# Editing a minibinder against the acetolactate synthase small subunit

The starting design is a helical minibinder of 89 residues that rests its first two helices against the acetolactate synthase small subunit of Buchnera aphidicola subsp. Baizongia pistaciae. All structures and binding outcomes here are computed, and none is a laboratory measurement.

Target sequence: MKHRILSILLENESGALSRVVGLFSQRGYNIESITVAPTEDLSISKITIQTFGDKKVIEQIGKQLHKLIDVLKVTEIEDEEHFKREIMLIKINNTYDQYRKVQDITNAFRGYIISATSNISIIQLSGTNKNLDTYIEIMKKLTNIIEISRSGIISIYKN

Starting design: LSDEEREELQELAENVLAVLRVLGNESLKEQKEILKIALKNYGFKKLKNINQLIEELMEIYEKYKDKPDDEIIQMHYDLFEKYWEEMNQ

A model of the two together, with the target as the first chain:
Amino acid sequence: MKHRILSILLENESGALSRVVGLFSQRGYNIESITVAPTEDLSISKITIQTFGDKKVIEQIGKQLHKLIDVLKVTEIEDEEHFKREIMLIKINNTYDQYRKVQDITNAFRGYIISATSNISIIQLSGTNKNLDTYIEIMKKLTNIIEISRSGIISIYKN
Amino acid sequence: LSDEEREELQELAENVLAVLRVLGNESLKEQKEILKIALKNYGFKKLKNINQLIEELMEIYEKYKDKPDDEIIQMHYDLFEKYWEEMNQ
């Protein structure tokens, strides 16, 4: 049992996304995150689903997805062949005695503050899941996190 | 080490140096706690001597902190590679 990622190419037809998500919900498959956006061909969208399961379950999901009329291709993302990234917005209750440290660690992780008041900062950061998770845990030690908004993973072949 | 594992250890080395430069001489306990979090997130959760690794990372930083970041990152990376191999034997 481990975290796994499926990439799905889907025709942009009415109801297509609902059928994919419906398959997961009807069969009780886990969805940890889902992203969807058009490809360079606007008639085709790419869905990236992060799930939790063993290899056998993931293969079963892939076979079932391929039976959907709108599904063009299903691929399990293997770490060695793809880059994976996510964007995050994080809102913190930042006091003035911690503001400099928050600013410095944010810059070190190549993020930036998109909005700031004397008590609240909103930060944008993109990176790998591990990088974002590490940043969140550090920020929990430095300040009080009010809200986190994460996009979900996108991926692209390294070649 | 796989290519992915090398990339992750390089990212960890960059993150560790970032933490050390920002938190400087804050409470040593706090610095060690944050470094331990980063190490566990990058696959060192099972390492029995994780505290020794943390001490060595901090010693390298204190000795060489005036050197360019690339040099310190490489020293930290080499240390991660050593401990990774020992942990997975």

Near the beginning of helix 1, the binder's Asp3 and Glu4 sit beside an acidic patch formed by target Asp79 and Glu80, while its Glu7 and Glu8 form salt bridges with target Lys158 and Lys130, respectively. Binder Glu11 and Asn15 hydrogen-bond to target Thr128 and Asn131. Farther along, binder Val22 lies against target Asp104 and Ile105, and Glu26, in the binder's next loop, pairs with target Lys101. Helix 2 runs back along the target from Lys141 to Lys130.

Each variant is built on the best design so far, called the parent, and compared with it. Edits always refer to binder positions.

1. Honestly, the D3R+A18L mutant looks like a step backward in predicted binding. Binder Arg3 removes a like-charge pairing with target Glu80 and packs against it, but brings its own positive charge near target Lys158. The larger binder Leu18 reaches target Ala108 and Arg110, while binder Asn15 loses contact with target Phe109. The new repulsion or the added bulk could be responsible, and neither edit is kept.

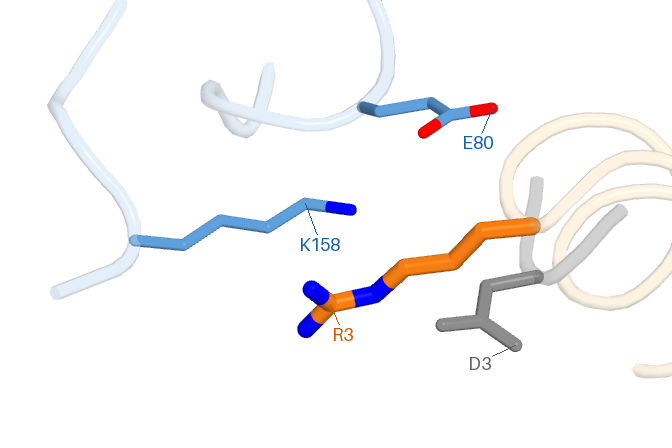
D3R near target Glu80 and Lys158, with the old side chain in gray, the new one in orange and target residues in blue. These views use one predicted model apiece and draw its polar contacts as dashes; a bond that most other predictions lack is treated as absent in the text.

2. Binding after D3H+E11H+V22F is predicted to be weaker. Binder His3 rests against target Glu80, but His11 lacks the hydrogen bond that glutamate makes to target Thr128. Binder Phe22 contacts target Asn107 and Ala108 instead of Asp104 and Ile105. The whole binder shifts, and its salt bridge to target Lys101 disappears. The ring may be too large for the valine's place, though the lost hydrogen bond is also a candidate. The parent stays.

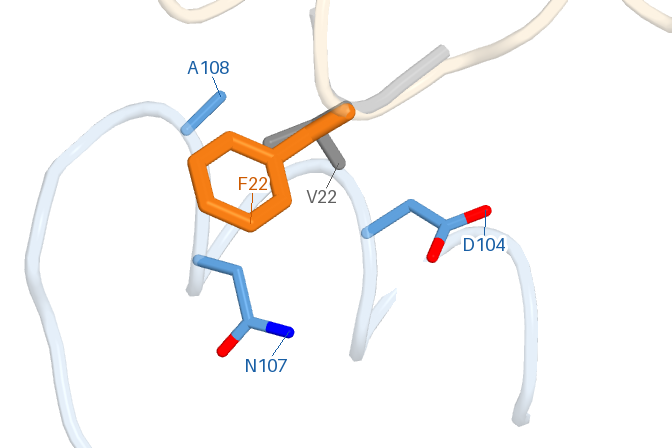
V22F beside target Asp104, Asn107 and Ala108, with the old binder overlaid on the new pose.

3. Against the parent, E4V+N15W likely loses slightly on predicted binding. Binder Val4 takes a negative charge away from the acidic patch. Binder Trp15 spreads across target Phe109, Thr134 and Ile138 but gives up the hydrogen bond to target Asn131. The pose moves, and binder Glu11 loses its bond to target Thr128. The broader packing perhaps fails to repay these polar losses, and both edits are dropped.

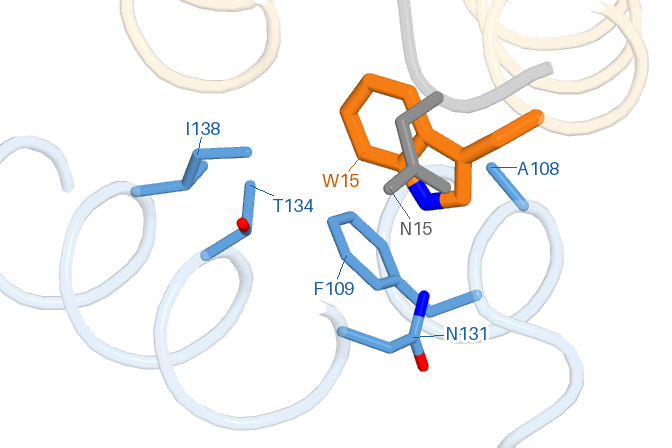
N15W among target Phe109, Asn131, Thr134 and Ile138.

4. Honestly, the E26F mutant looks like a large improvement in predicted binding. Binder Glu26 engages only target Lys101. Phenylalanine gives up the salt bridge but still lies against that lysine, and it also reaches target Ile105 and Leu142. An exposed salt bridge is often worth little because water competes for both charges, so covering this nonpolar patch is probably the better trade. As the only edit, E26F earns the credit, and this variant becomes the parent.

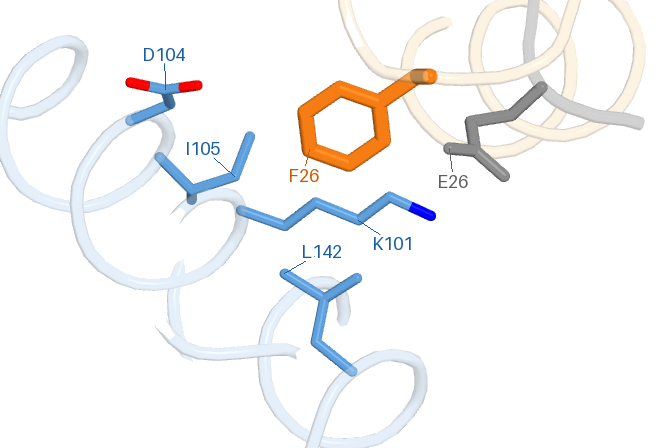
E26F with target Lys101, Asp104, Ile105 and Leu142.

5. Binding after E4R+E11L+V22H is computed to be weaker. Binder Arg4 turns repulsion from target Asp79 into a salt bridge, but Leu11 cannot hydrogen-bond to target Thr128. Binder His22 leaves target Asp104 for Asn107, and binder Phe26 comes away from target Ile105 and Leu142. Those losses plausibly outweigh the new charge pair, and the edits are discarded.

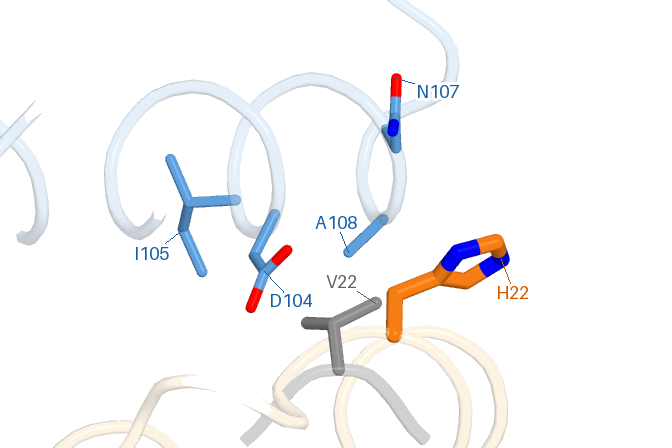
V22H near target Asp104, Ile105, Asn107 and Ala108.

6. Against the parent, N15W+V22K+N25S likely loses on modelled binding. Binder Ser25 hydrogen-bonds to target Asp104 and contacts Arg100, both of which the asparagine only grazes. However, binder Trp15 again forfeits the bond to target Asn131, Lys22 reaches toward target Asn107, and binder Glu11 lets go of target Thr128. Gains at the loop may not make up for a loosened helix 1. The parent is unchanged.

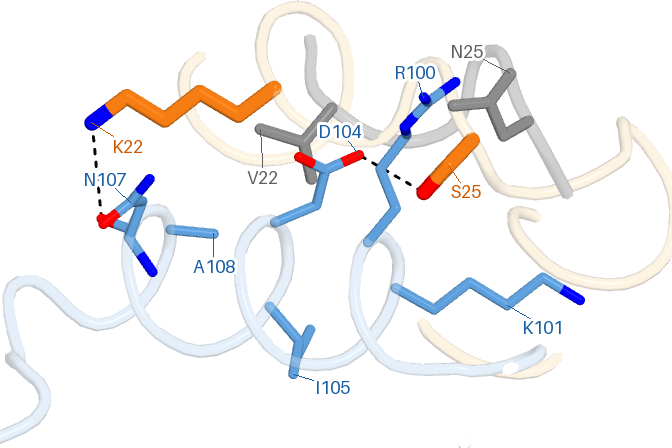
V22K and N25S with target residues including Arg100, Asp104, Asn107 and Ala108.

7. Honestly, the E7Y+A18Y+F26S mutant looks like a big step backward in the predictions. Its position on the target is too uncertain for new contacts to be read. Judging from the parent, the edits remove the charge that pairs with target Lys158, put a large ring where alanine meets target Ala108, and take away the binder's Phe26 ring. Any of these could hurt, and none is kept.

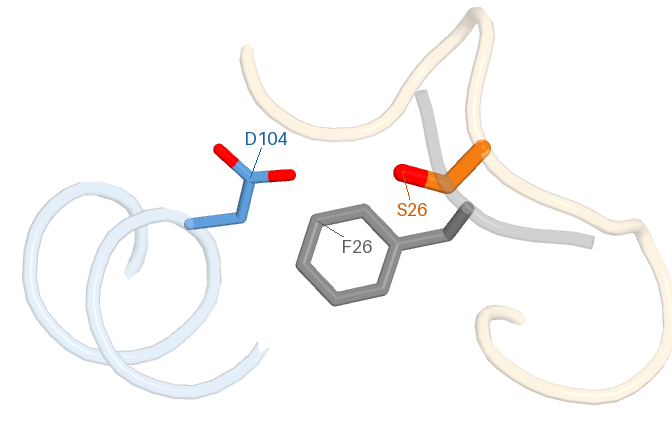
F26S and target Asp104, with the old binder superimposed on the new pose.

8. Binding after E11H+V19Y is predicted to be much weaker. Binder His11 makes no lasting contact, so the bond to target Thr128 is gone. Binder Tyr19 adds target Ala108 to the valine's contact with Phe109, but binder Ala18 loses that same alanine and Phe26 loses target Leu142. The tyrosine may wedge the helix outward, although its effect cannot be separated from that of E11H. The parent stands.

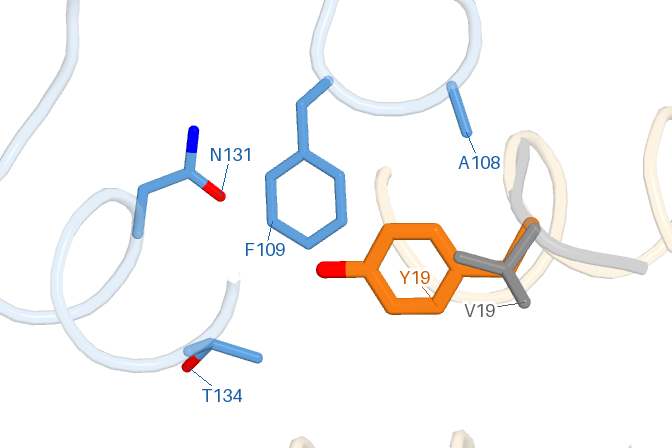
V19Y beside target Ala108, Phe109, Asn131 and Thr134.

9. Against the parent, Q31R+Y64N+F80L likely ties on predicted binding. These positions lie in binder helices 2, 3 and 4, and none holds a contact with the target before or after editing, which probably explains the tie. Some contacts rearrange elsewhere with no apparent net effect. The edits are not carried forward.

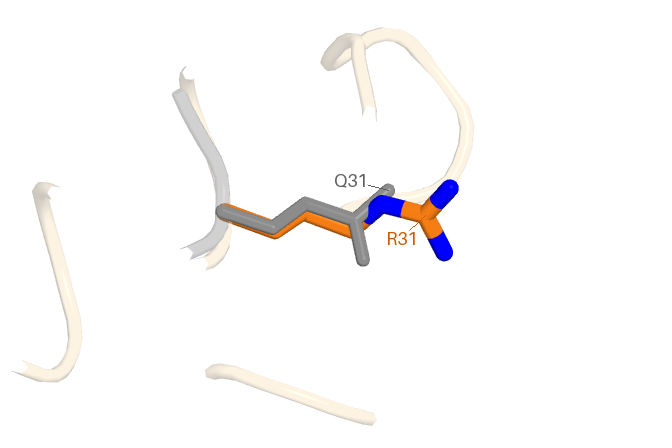
Q31R on the binder, with no target residue near enough to show.

10. Honestly, the V19L+E85I mutant looks like an improvement in computed binding. Binder Leu19 keeps the valine's contact with target Phe109 and extends to Ile138. Binder position 85, in helix 4, stays off the target either way. Better nonpolar filling by leucine is thus the likelier cause, though no variant isolates it. The gain comes even as binder Phe26 slips off target Leu142, and both edits enter the parent.

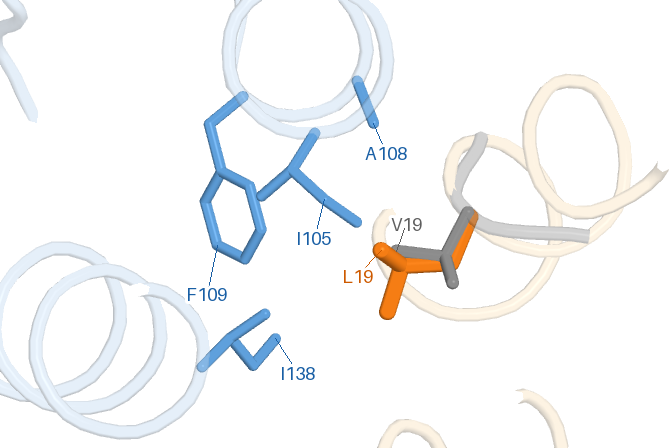
V19L among target Ile105, Ala108, Phe109 and Ile138.

11. Binding after D3Y is expected to be about the same. Binder Asp3 only brushes target Glu80 in this parent, whereas tyrosine lies against target Asp79 and Glu80 and hydrogen-bonds to Lys158. The added contacts do not explain the flat result, and the parent is retained.

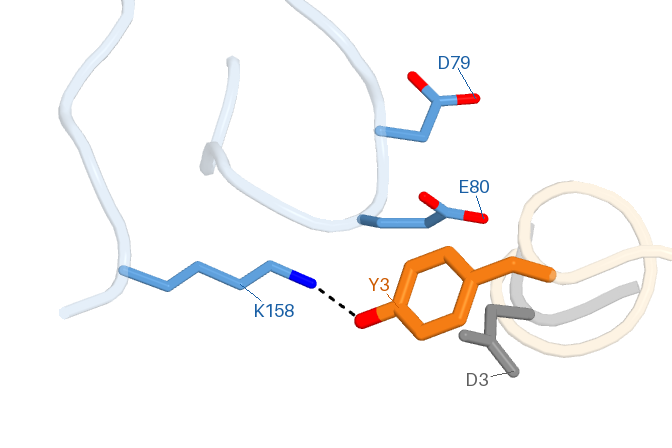
D3Y with target Asp79, Glu80 and Lys158.

12. Against the parent, D3Y+E4S+N41V likely wins by a slight margin on predicted binding. Binder Tyr3 repeats the contacts just described, and Ser4 replaces repulsion from target Asp79 with a hydrogen bond. In helix 2, binder Val41 trades a hydrogen bond to target Thr134 for packing against Lys130. Since D3Y alone is neutral, the small gain presumably involves E4S, N41V or the combination. All three edits are carried forward.

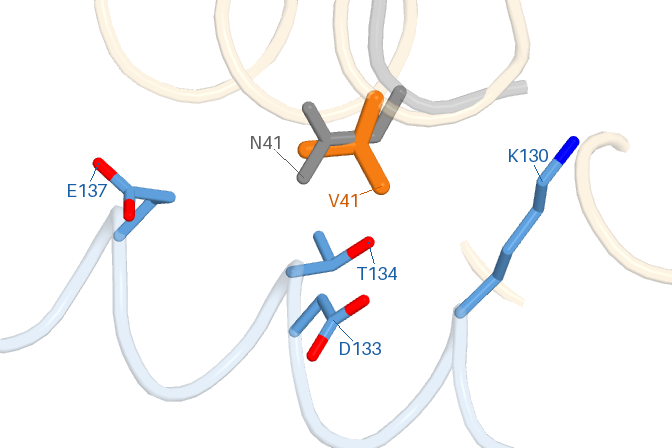
N41V near target Lys130, Asp133, Thr134 and Glu137.

13. Honestly, the A18V+L19Q+I34A mutant looks like a wash in the predictions. Binder Val18 still meets target Ala108, and Ala34 still meets target Ile138, but binder Gln19 only skims target Phe109 and Ile138. New packing by binder Asn15 on target Phe109, and by binder Leu23 on target Asp104 and Ile105, may compensate for the missing leucine. The parent stays.

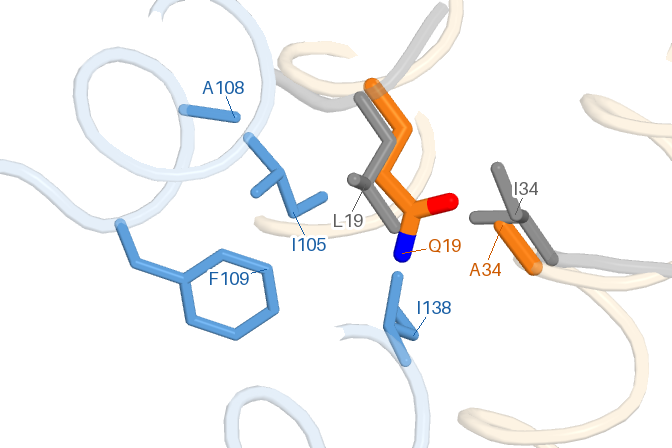
L19Q and I34A with target Ile105, Ala108, Phe109 and Ile138.

14. Binding after L19N+E30W+V41Y is modelled as far weaker. Binder Asn19 loses the leucine's packing against target Phe109 and Ile138. In helix 2, binder Trp30 gives up a salt bridge to target Lys101 and lies on Lys141 and Leu142, while binder Tyr41 leaves target Lys130 for Asp133, Thr134 and Glu137. Binder Ala18 also parts from target Ala108. A poorly filled centre flanked by bulky rings may seat badly, but the blame cannot be divided. These edits are dropped.

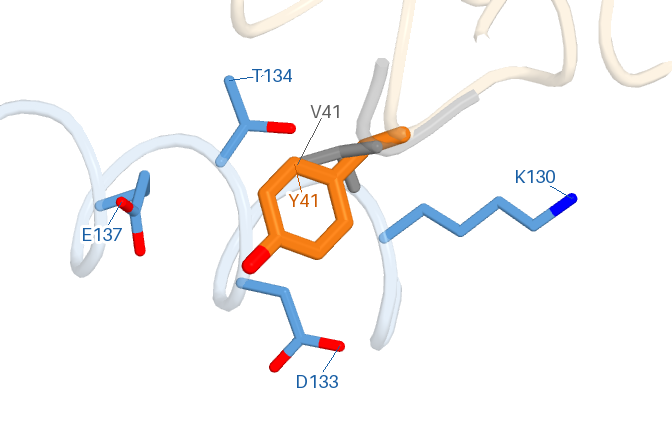
V41Y beside target Lys130, Asp133, Thr134 and Glu137.

The best design overall is variant 12, which carries D3Y+E4S+V19L+E26F+N41V+E85I. It is predicted to bind far better than the start, and its interface is modelled with confidence.

Final design: LSYSEREELQELAENVLALLRVLGNFSLKEQKEILKIALKVYGFKKLKNINQLIEELMEIYEKYKDKPDDEIIQMHYDLFEKYWIEMNQ

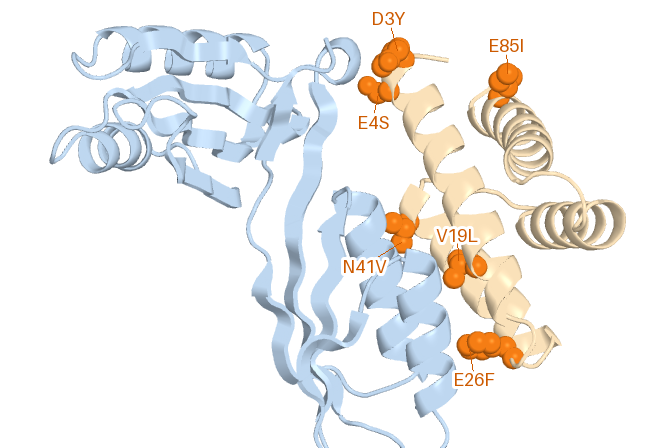
The whole final complex, with the target in pale blue, the binder in pale orange and side chains that differ from the start as orange spheres.

Against this target, the predictions most clearly favor phenylalanine at binder position 26, lying on target Lys101 and Ile105. They also appear to favor a medium-sized nonpolar residue at binder position 19, where leucine spans target Phe109 and Ile138. Glutamine there is tolerated in one combination, while tyrosine and asparagine occur in much poorer variants.

Around that centre, the favored designs keep the binder's polar Glu11 and Asn15 for target Thr128 and Asn131, and a compact Val22. Every variant that replaces one of these fares worse, though always alongside other edits. The best design also pairs binder Glu7, Glu8 and Glu30 with target lysines, and its small, uncharged Ser4 and Val41 may help a little. The predictions argue against bulk at binder position 22, large residues at 18, and trading away helix 1's hydrogen bonds for extra packing.